Target, a DUF1244 domain-containing protein from Erythrobacteraceae: MTTNAPDALDQLDDAVAAEAFRRLVRHLRHRHDAQNIELMGLAGFCRNCLADWIRDAGFEGDKLAARELIHGMPMDEWKSTRQAPATEEQLARMEASIAKNRVE

Starting antibody Fv: VH: QVQLQQSGPRLVRPSQTLSLTCAISGDSSSYSSSGVSWIRQSPSRGLEWLGRTYYSRRWKNDYAVSVKSRITVNPDTSRNQFTLQLNSVTPEDTALYYCARSKIFDGDFYLDYWGQGTLVTVSS VL: QSALTQPASVSGSPGQSITISCTGTSSDVEGLIDVSWYQQHPDKAPKVLLYDVSFRASGVSSRFSGSKSGNTASLTISGLQAEDQADYHCSSDTSTDITVFGGGTKLTVL

Folding the sequences together gives this model.
């Protein structure tokens, strides 16, 4: 949706927004019990999405560097120590949830 | 059941533009965060991914380095179709061309349904 | 030259297990964090078996499994059947958001 009306969020000071973002990322690292597949099912985004978003915003590292920045560790380590295999139900929830991401 | 149906000419002359169309049917699910890739196959090169278009807040494209200067992949959402255009073809572009649906899982793509293939010969 | 290396061929007898490897050969391949596997029977389009290293696509038998160690991904087929005779392709995204395929592996069931 394109609009010319200002959104008050656009006026938030960049330094304040950046600090809040860093707190969000660190919180998600701490809450590693919330699996990426579960976040996808609930809200249509996960830690990997945040990595994509910083790249869209101009982060100059590659895809893996962005994922490791967000997860706070090497991705092999995250997958081996924090990530459980997805169930069929979780995959179905994720697919249905991603469908809701479409902007009408 | 999702099906990808390909169409387009099977013979193209050198220096011309190869154009192929991929139509998706039978899909009752929403298409958020998915798109279409084009892949070609030849005995000498095996499978070679050429590019994709996909929707993520806007339509985006990724293209293989080997063809980036000559390729365009576009959605035609009014017809639920996707097109490949490959400019300035040579006989080395002769191959079996596939389209495939690009699904996103965990920020990365995989190709869950493939078209039937179109053999394109580039010859004078 | 493919950025992913697969053996040209492997063989096995019915009932056995076989493993097909897929190794990244350059810095262009991001440690194979996201590997997909495709099965292709003669004169047919490829069909997805696995994505993200180890997740089976819908309808794919549990005889197919995937794993990764370092820069090498593996597809394992247990309880080998005659119908498994096909070409197998691995695929990965690169750090520059393009996709690459391995050279393919021909599986012969003896």
């Amino acid at each position: 949706m394109t609009t010319n009306a200002p959104d008050a969020l656009d006026q938030l000071d960049d330094a304040v927004a950046a600090e809040a973002f860093r707190r969000l990322v660190r919180h998600l690292r701490h809450r590693h019990d919330a699996q990426n597949i579960e976040l996808m099912g609930l809200a249509g985004f996960c830690r990997n999405c945040l990595a994509d978003w910083i790249r869209d915003a101009g982060f100059e590292g590659d895809k893996l560097a962005a994922r490791e920045l967000i997860h706070g560790m090497p991705m092999d380590e995250w997958k081996s120590t924090r990530q459980a295999p997805a169930t069929e139900e979780q995959l179905a929830r994720m697919e249905a949830s991603i469908a809701k991401n479409r902007v009408e | 059941q999702v099906q990808l149906q390909q169409s387009g000419p099977r013979l193209v002359r050198p220096s011309q533009t190869l154009s192929l169309t991929c139509a998706i049917s039978g899909d009752s699910s929403s298409y958020s965060s998915s798109g279409v890739s084009w892949i070609r196959q030849s005995p000498s090169r095996g499978l070679e991914w050429l590019g994709r278009t996909y929707y993520s807040r806007r339509w985006k494209n990724d293209y293989a380095v080997s063809v980036k200067s000559r390729i365009t992949v576009n959605p035609d959402t009014s017809r639920n179709q996707f097109t490949l255009q490959l400019n300035s073809v040579t006989p080395e572009d002769t191959a079996l061309y596939y389209c495939a649906r690009s699904k996103i899982f965990d920020g990365d793509f995989y190709l869950d349904y493939w078209g039937q293939g179109t053999l394109v010969t580039v010859s004078s | 030259q493919s950025a992913l290396t697969q053996p040209a061929s492997v063989s096995g007898s019915p009932g056995q297990s076989i493993t097909i490897s897929c190794t990244g050969t350059s810095s262009d391949v991001e440690g194979l964090i996201d590997v997909s596997w495709y099965q292709q029977h003669p004169d047919k389009a490829p069909k997805v078996l696995l994505y993200d290293v180890s997740f089976r696509a819908s309808g794919v038998s549990s005889r197919f499994s995937g794993s990764k160690s370092g820069n090498t991904a593996s597809l394992t087929i247990s309880g080998l059947q005659a119908e498994d005779q096909a070409d197998y392709h691995c695929s990965s995204d690169t750090s520059t958001d393009i996709t690459v395929f391995g050279g393919g592996t021909k599986l012969t069931v003896l």

The site was largely helical. In the starting design, VH CDR-H3 met target N48, K63, R67, L91, M94 and E95, CDR-H2 reached target D56, and VL aspartates paired with target R55, K63 and K79. Binder residues are marked VH or VL and numbered sequentially along each chain.

All structures and binding outcomes were computational estimates, and none was measured. Each candidate was built on the running best, and its changes were carried forward only where stated.

## Candidate 1

VH R57F replaced a CDR-H2 arginine with no steady target contact, and VH F105V shortened a side chain lying against target L91 and M94. Set against the starting design, the candidate came out far ahead in predicted affinity and became the running best.

VH F57 nestled against target F45, C49, W53 and N101, while VH V105 only grazed L91 and M94. VH Y55 also gained contact with target R102, and VH R58 a salt bridge to target D56. Covering the largely nonpolar patch plausibly drove the gain, although neither change was tested alone.

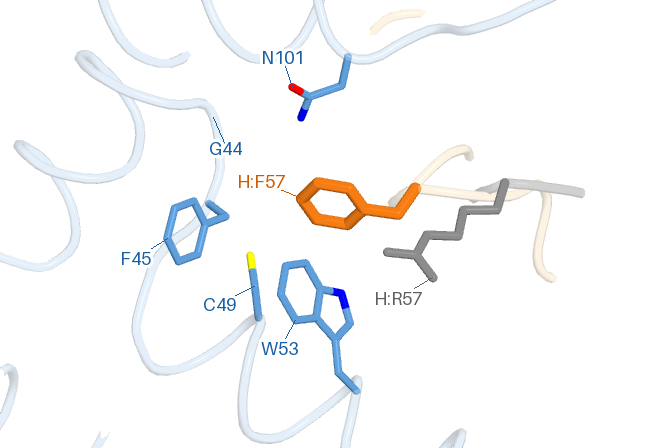
VH R57F near target F45, C49, W53 and N101, with the old side chain gray, the new one orange and target residues blue. Only one of the repeated predictions is pictured each time, with dashes for its possible hydrogen bonds; the discussion ignores those that don't recur across predictions.

## Candidate 2

VH S56A, VH F57L and VL F55K were combined. The serine had no stable contact, VH F57 covered the target W53 patch, and VL F55 rested on target P85. The changes presumably made the binder inferior to the running best.

VH L57 retained only target W53, and VL K55 lost P85. Leucine probably covered the patch less fully than a flat aromatic ring.

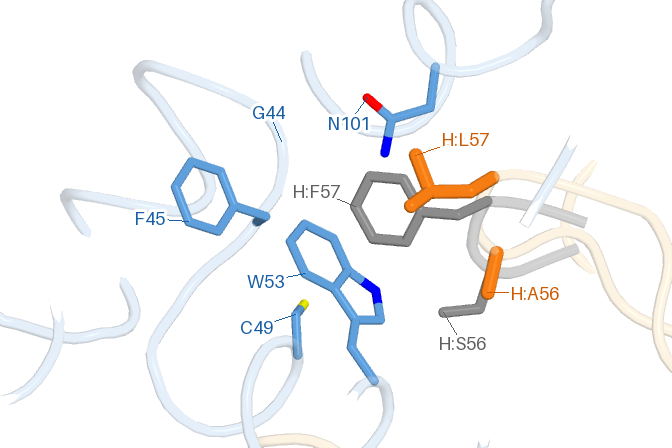
VH F57L and S56A with target F45, C49, W53 and N101.

## Candidate 3

VH W59D replaced a CDR-H2 tryptophan that only brushed target R102. The variant was predicted to be strongly affinity-lowering.

It could not be placed reliably on the target. So faint a contact did not explain the loss, and the tryptophan may instead have supported the shape of the loop.

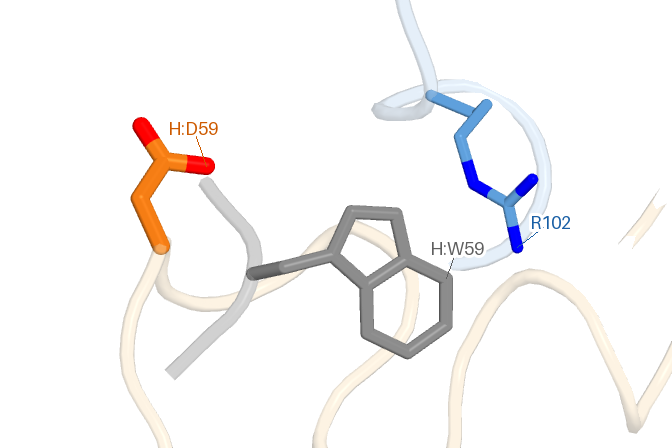
VH W59D overlaid on the earlier pose, beside target R102.

## Candidate 4

The changes were VH S33M, VH D106L and VL S95M. The original residues touched target I98, N48, and D62 and K63, respectively. Together, the changes were expected to make little difference to binding.

VH M33 added target E95, VH L106 added N36 and I37, and VL M95 added L64, which VL I33 lost. Hydrogen bonds to target N48 and K63 persisted through the binder's backbone, perhaps explaining the tolerance for new side chains.

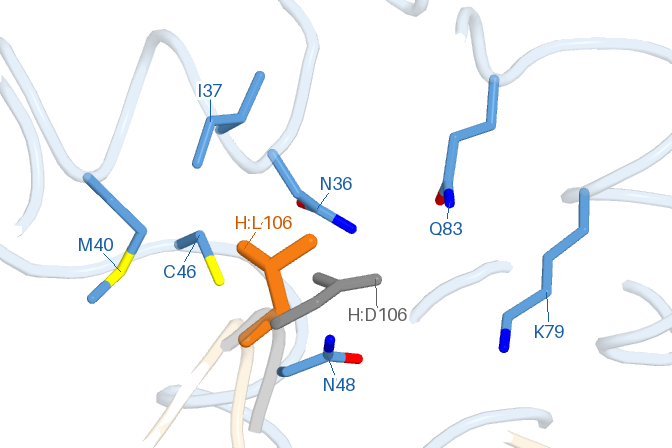
VH D106L with target N36, I37 and N48.

## Candidate 5

VH K103N and D106K altered CDR-H3, where the lysine formed a salt bridge with target E95 and the aspartate's backbone bonded to target N48. Predicted binding went down.

VH N103 held target E95 by a hydrogen bond alone, while VH K106 kept the backbone bond and reached N36 and I37. Either the lost charge pair or the new positive charge near a basic surface could have been responsible.

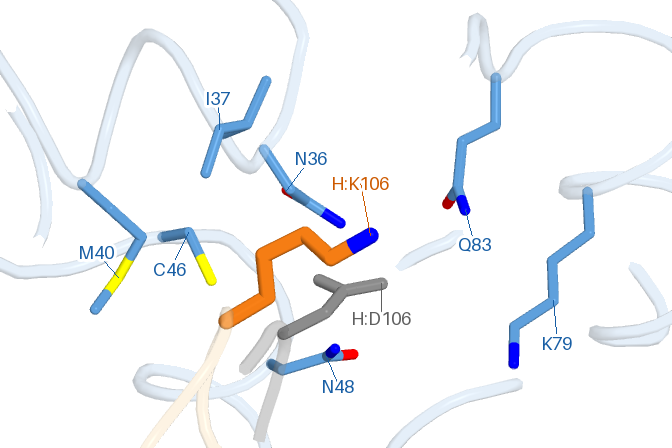
VH D106K with target N36, I37, N48 and K79.

## Candidate 6

VH S33V changed a CDR-H1 contact with target I98, and VH F57L replaced the ring on the target W53 patch. With both introduced, the modelled complex was much weaker.

VH V33 made a backbone hydrogen bond to target R102 in place of the I98 contact, and VH L57 again kept only W53. Reduced packing at both positions was the likely cost.

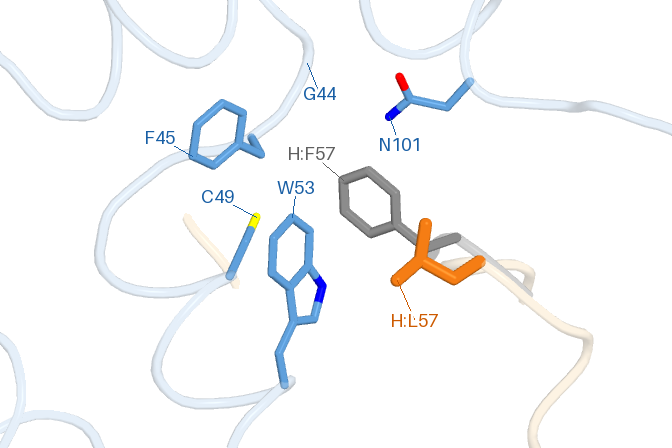
VH F57L beside target F45, C49, W53 and N101.

## Candidate 7

VH S33L, VH D108E and VL F55K were introduced. Beforehand, VH S33 touched target I98, VH D108 paired with K63 and R67, and VL F55 lay on P85. The candidate came out ahead in computed affinity and became the running best.

VH L33 spanned target E95 and I98, VH E108 preserved both salt bridges, and VL K55 made no lasting contact. The leucine's broader packing may have helped, but methionine had made similar contacts in candidate 4 without a net gain, so the credit remained uncertain.

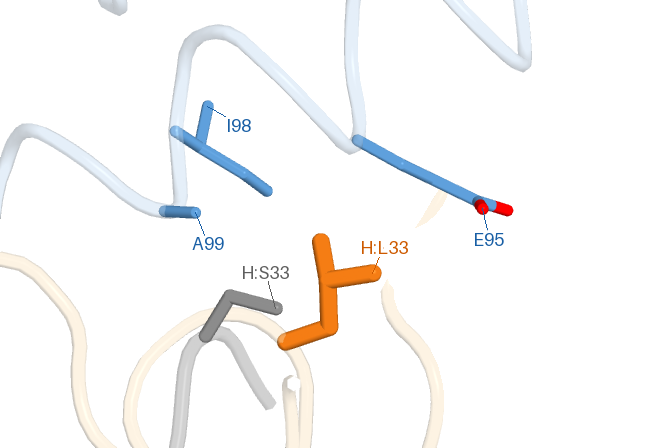
VH S33L with target E95, I98 and A99.

## Candidate 8

VH F57L was paired with VH K60R. The phenylalanine contacted target F45, C49 and W53, and the lysine formed a salt bridge with target D56. In predicted binding, this candidate was inferior to the running best.

VH R60 kept the bridge, but VH L57 touched only target W53. New contacts elsewhere, with target E95 and Q83, apparently failed to make up for the missing ring.

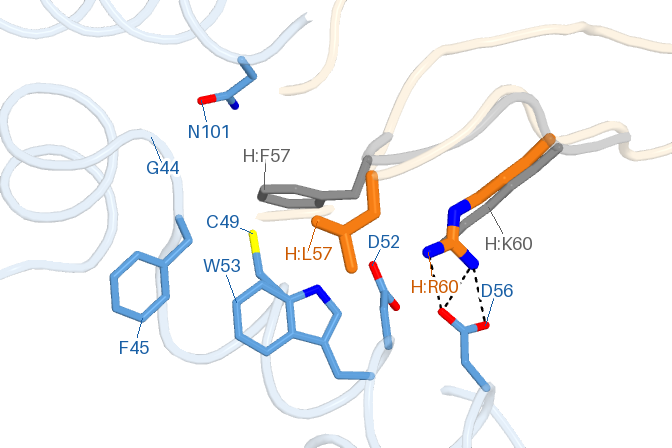
VH F57L and K60R with target F45, C49, W53 and D56.

## Candidate 9

VH L33D, F57L and D106K altered residues that met target E95 and I98, the W53 patch, and N48, respectively. The combination was computed to be strongly affinity-lowering.

The binder adopted a different pose. VH D33 lost contact, VH L57 moved to target D56, and VH K106 sat near the like-charged target R102. Lost nonpolar packing and charge repulsion probably both contributed.

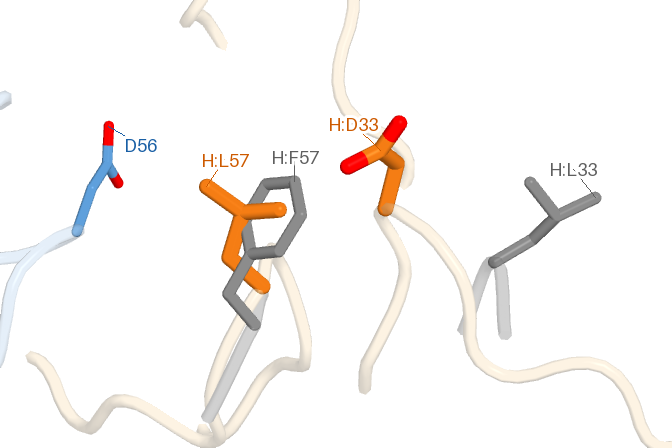
VH F57L and L33D with target D56, the old binder overlaid on the new pose.

## Candidate 10

VH S56A, R58K and L111F were combined. Of the old residues, only VH R58 engaged the target steadily, through a salt bridge to D56. The changes made essentially no difference to predicted binding.

VH K58 maintained the bridge, and the other two positions still lacked stable contacts. Either basic side chain seemed adequate opposite target D56.

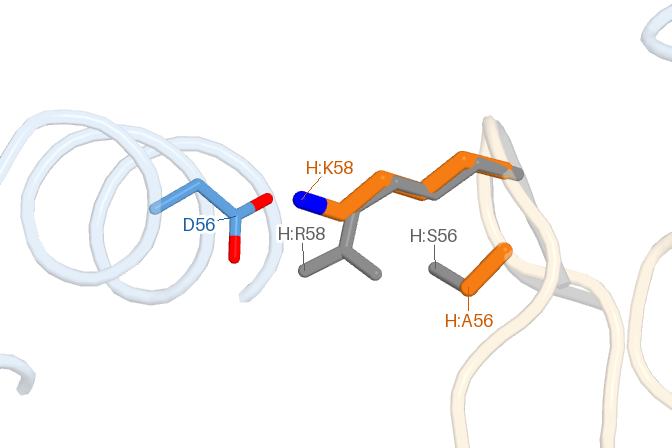
VH R58K and S56A with target D56.

## Candidate 11

The changes were VH Y55S, VH F57Y and VL T94W. VH Y55 had leaned on target R102, VH F57 had covered the W53 patch, and VL T94 had grazed K63. Computed binding fell sharply.

VH S55 only skimmed target I98 and R102, and VL W94 found no steady partner. VH Y57 kept target W53 and hydrogen-bonded to D56, but left F45 and C49. Its hydroxyl may have drawn the ring off the nonpolar surface, though that effect was not isolated.

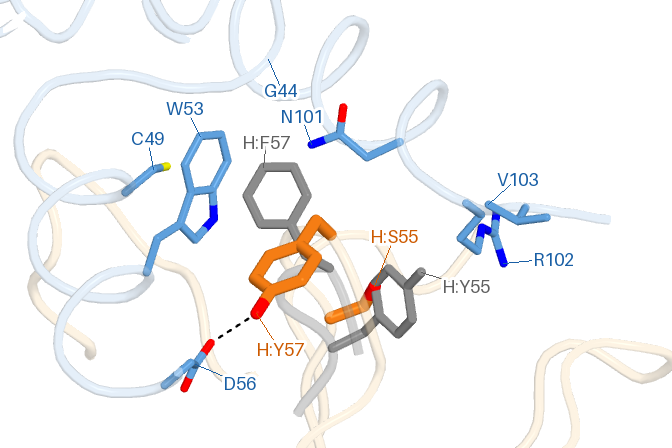
VH F57Y and Y55S with target C49, W53, D56 and R102.

## Candidate 12

VH E108W and VL D52Q replaced acidic residues, the first paired with target K63 and R67 and the second with K79. With these changes, the modelled complex was about as tight as that of the running best.

Those salt bridges disappeared, and VH W108 lay against target K63 and L64. The new packing may have offset the loss, or the bridges may have contributed little.

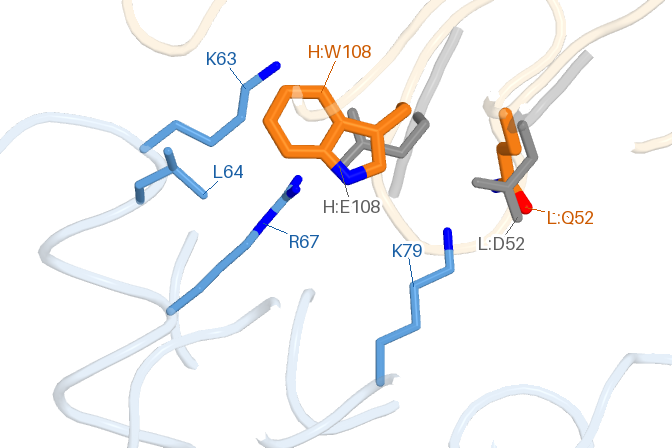
VH E108W and VL D52Q with target K63, L64, R67 and K79.

## Candidate 13

VL D34Y replaced a CDR-L1 aspartate that had no consistent target contact. The variant came out ahead in predicted affinity and became the running best.

VL Y34 hydrogen-bonded to target R67. VH D106 gained packing against target Q83, and VL I33 against D76, although some VH contacts with target N48, D56 and R102 lapsed. The longer tyrosine probably reached a partner that aspartate could not.

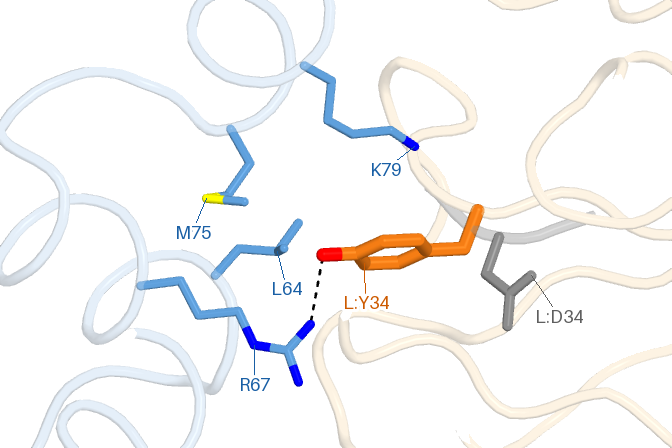
VL D34Y with target L64, R67, M75 and K79.

## Candidate 14

VH K60G removed a side chain that by now only brushed target D52 and D56, and VL D93Q neutralized a salt-bridge partner of target K63. The pair was predicted to impair binding.

VH G60 made no stable contact, VL Q93 merely grazed target R67, and both VH G107 and VL Y34 lost their hydrogen bonds to R67. Disruption around this basic patch was a likely cause, although glycine could also have loosened CDR-H2.

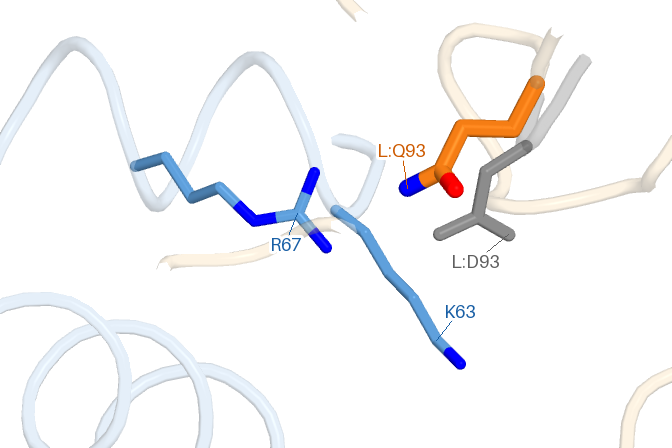
VL D93Q with target K63 and R67.

## Candidate 15

VH Y55F, VH W59F and VL D97E were introduced. VH Y55 rested against target R102, VH W59 touched it lightly, and VL D97 paired with target R55. Expected binding dropped steeply.

These contacts all survived, but VL E97 also touched target K63 and approached the acidic target D52. Repulsion there, or loss of loop support from the tryptophan, may have been responsible.

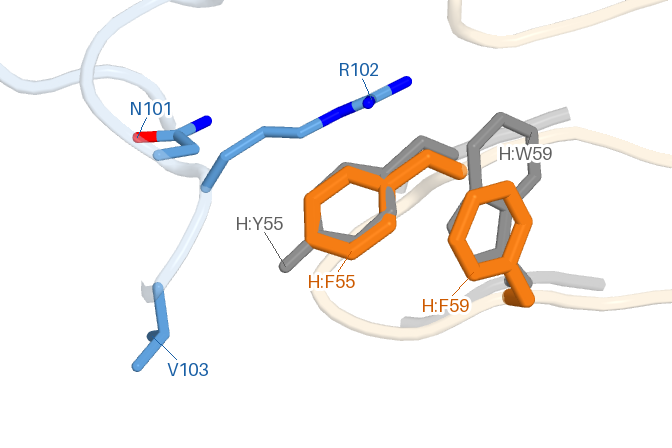
VH Y55F and W59F with target N101, R102 and V103.

## Final design and target preferences

Candidate 13 was the best overall, with a confidently modelled interface and predicted binding far better than at the start. It carried VH S33L, R57F, F105V and D108E, and VL D34Y and F55K.

Final sequence: VH: QVQLQQSGPRLVRPSQTLSLTCAISGDSSSYSLSGVSWIRQSPSRGLEWLGRTYYSFRWKNDYAVSVKSRITVNPDTSRNQFTLQLNSVTPEDTALYYCARSKIVDGEFYLDYWGQGTLVTVSS VL: QSALTQPASVSGSPGQSITISCTGTSSDVEGLIYVSWYQQHPDKAPKVLLYDVSKRASGVSSRFSGSKSGNTASLTISGLQAEDQADYHCSSDTSTDITVFGGGTKLTVL

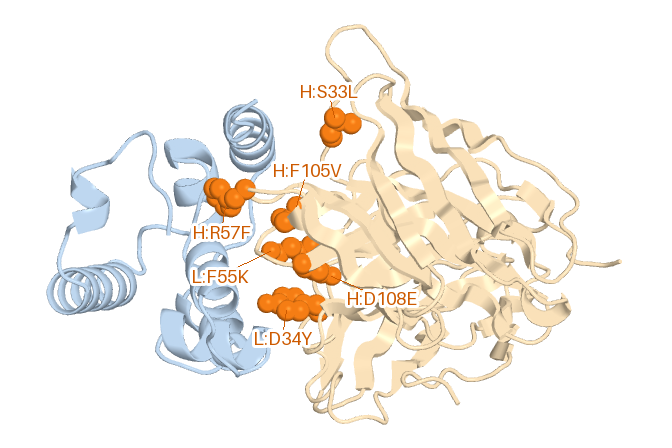
The final complex, with the target pale blue, the binder pale orange and side chains differing from the start as orange spheres.

The predictions favored phenylalanine at VH 57, against target F45, C49 and W53, and tyrosine at VL 34, reaching target R67. Only the latter benefit was isolated. They also favored designs with leucine at VH 33 by target I98, tyrosine at VH 55 by target R102, and complementary charges: basic VH 58 and 103 opposite target D56 and E95, and aspartates at VL 93 and 97 opposite target K63 and R55. The charges at VH 108 and VL 52 appeared replaceable when tryptophan occupied VH 108.

Every candidate that replaced VH F57 or W59, or placed lysine at VH 106, was predicted to bind less well, although most carried other changes too. The predictions therefore favored keeping both CDR-H2 rings, even over similar aromatic residues, and avoiding like charges across the interface.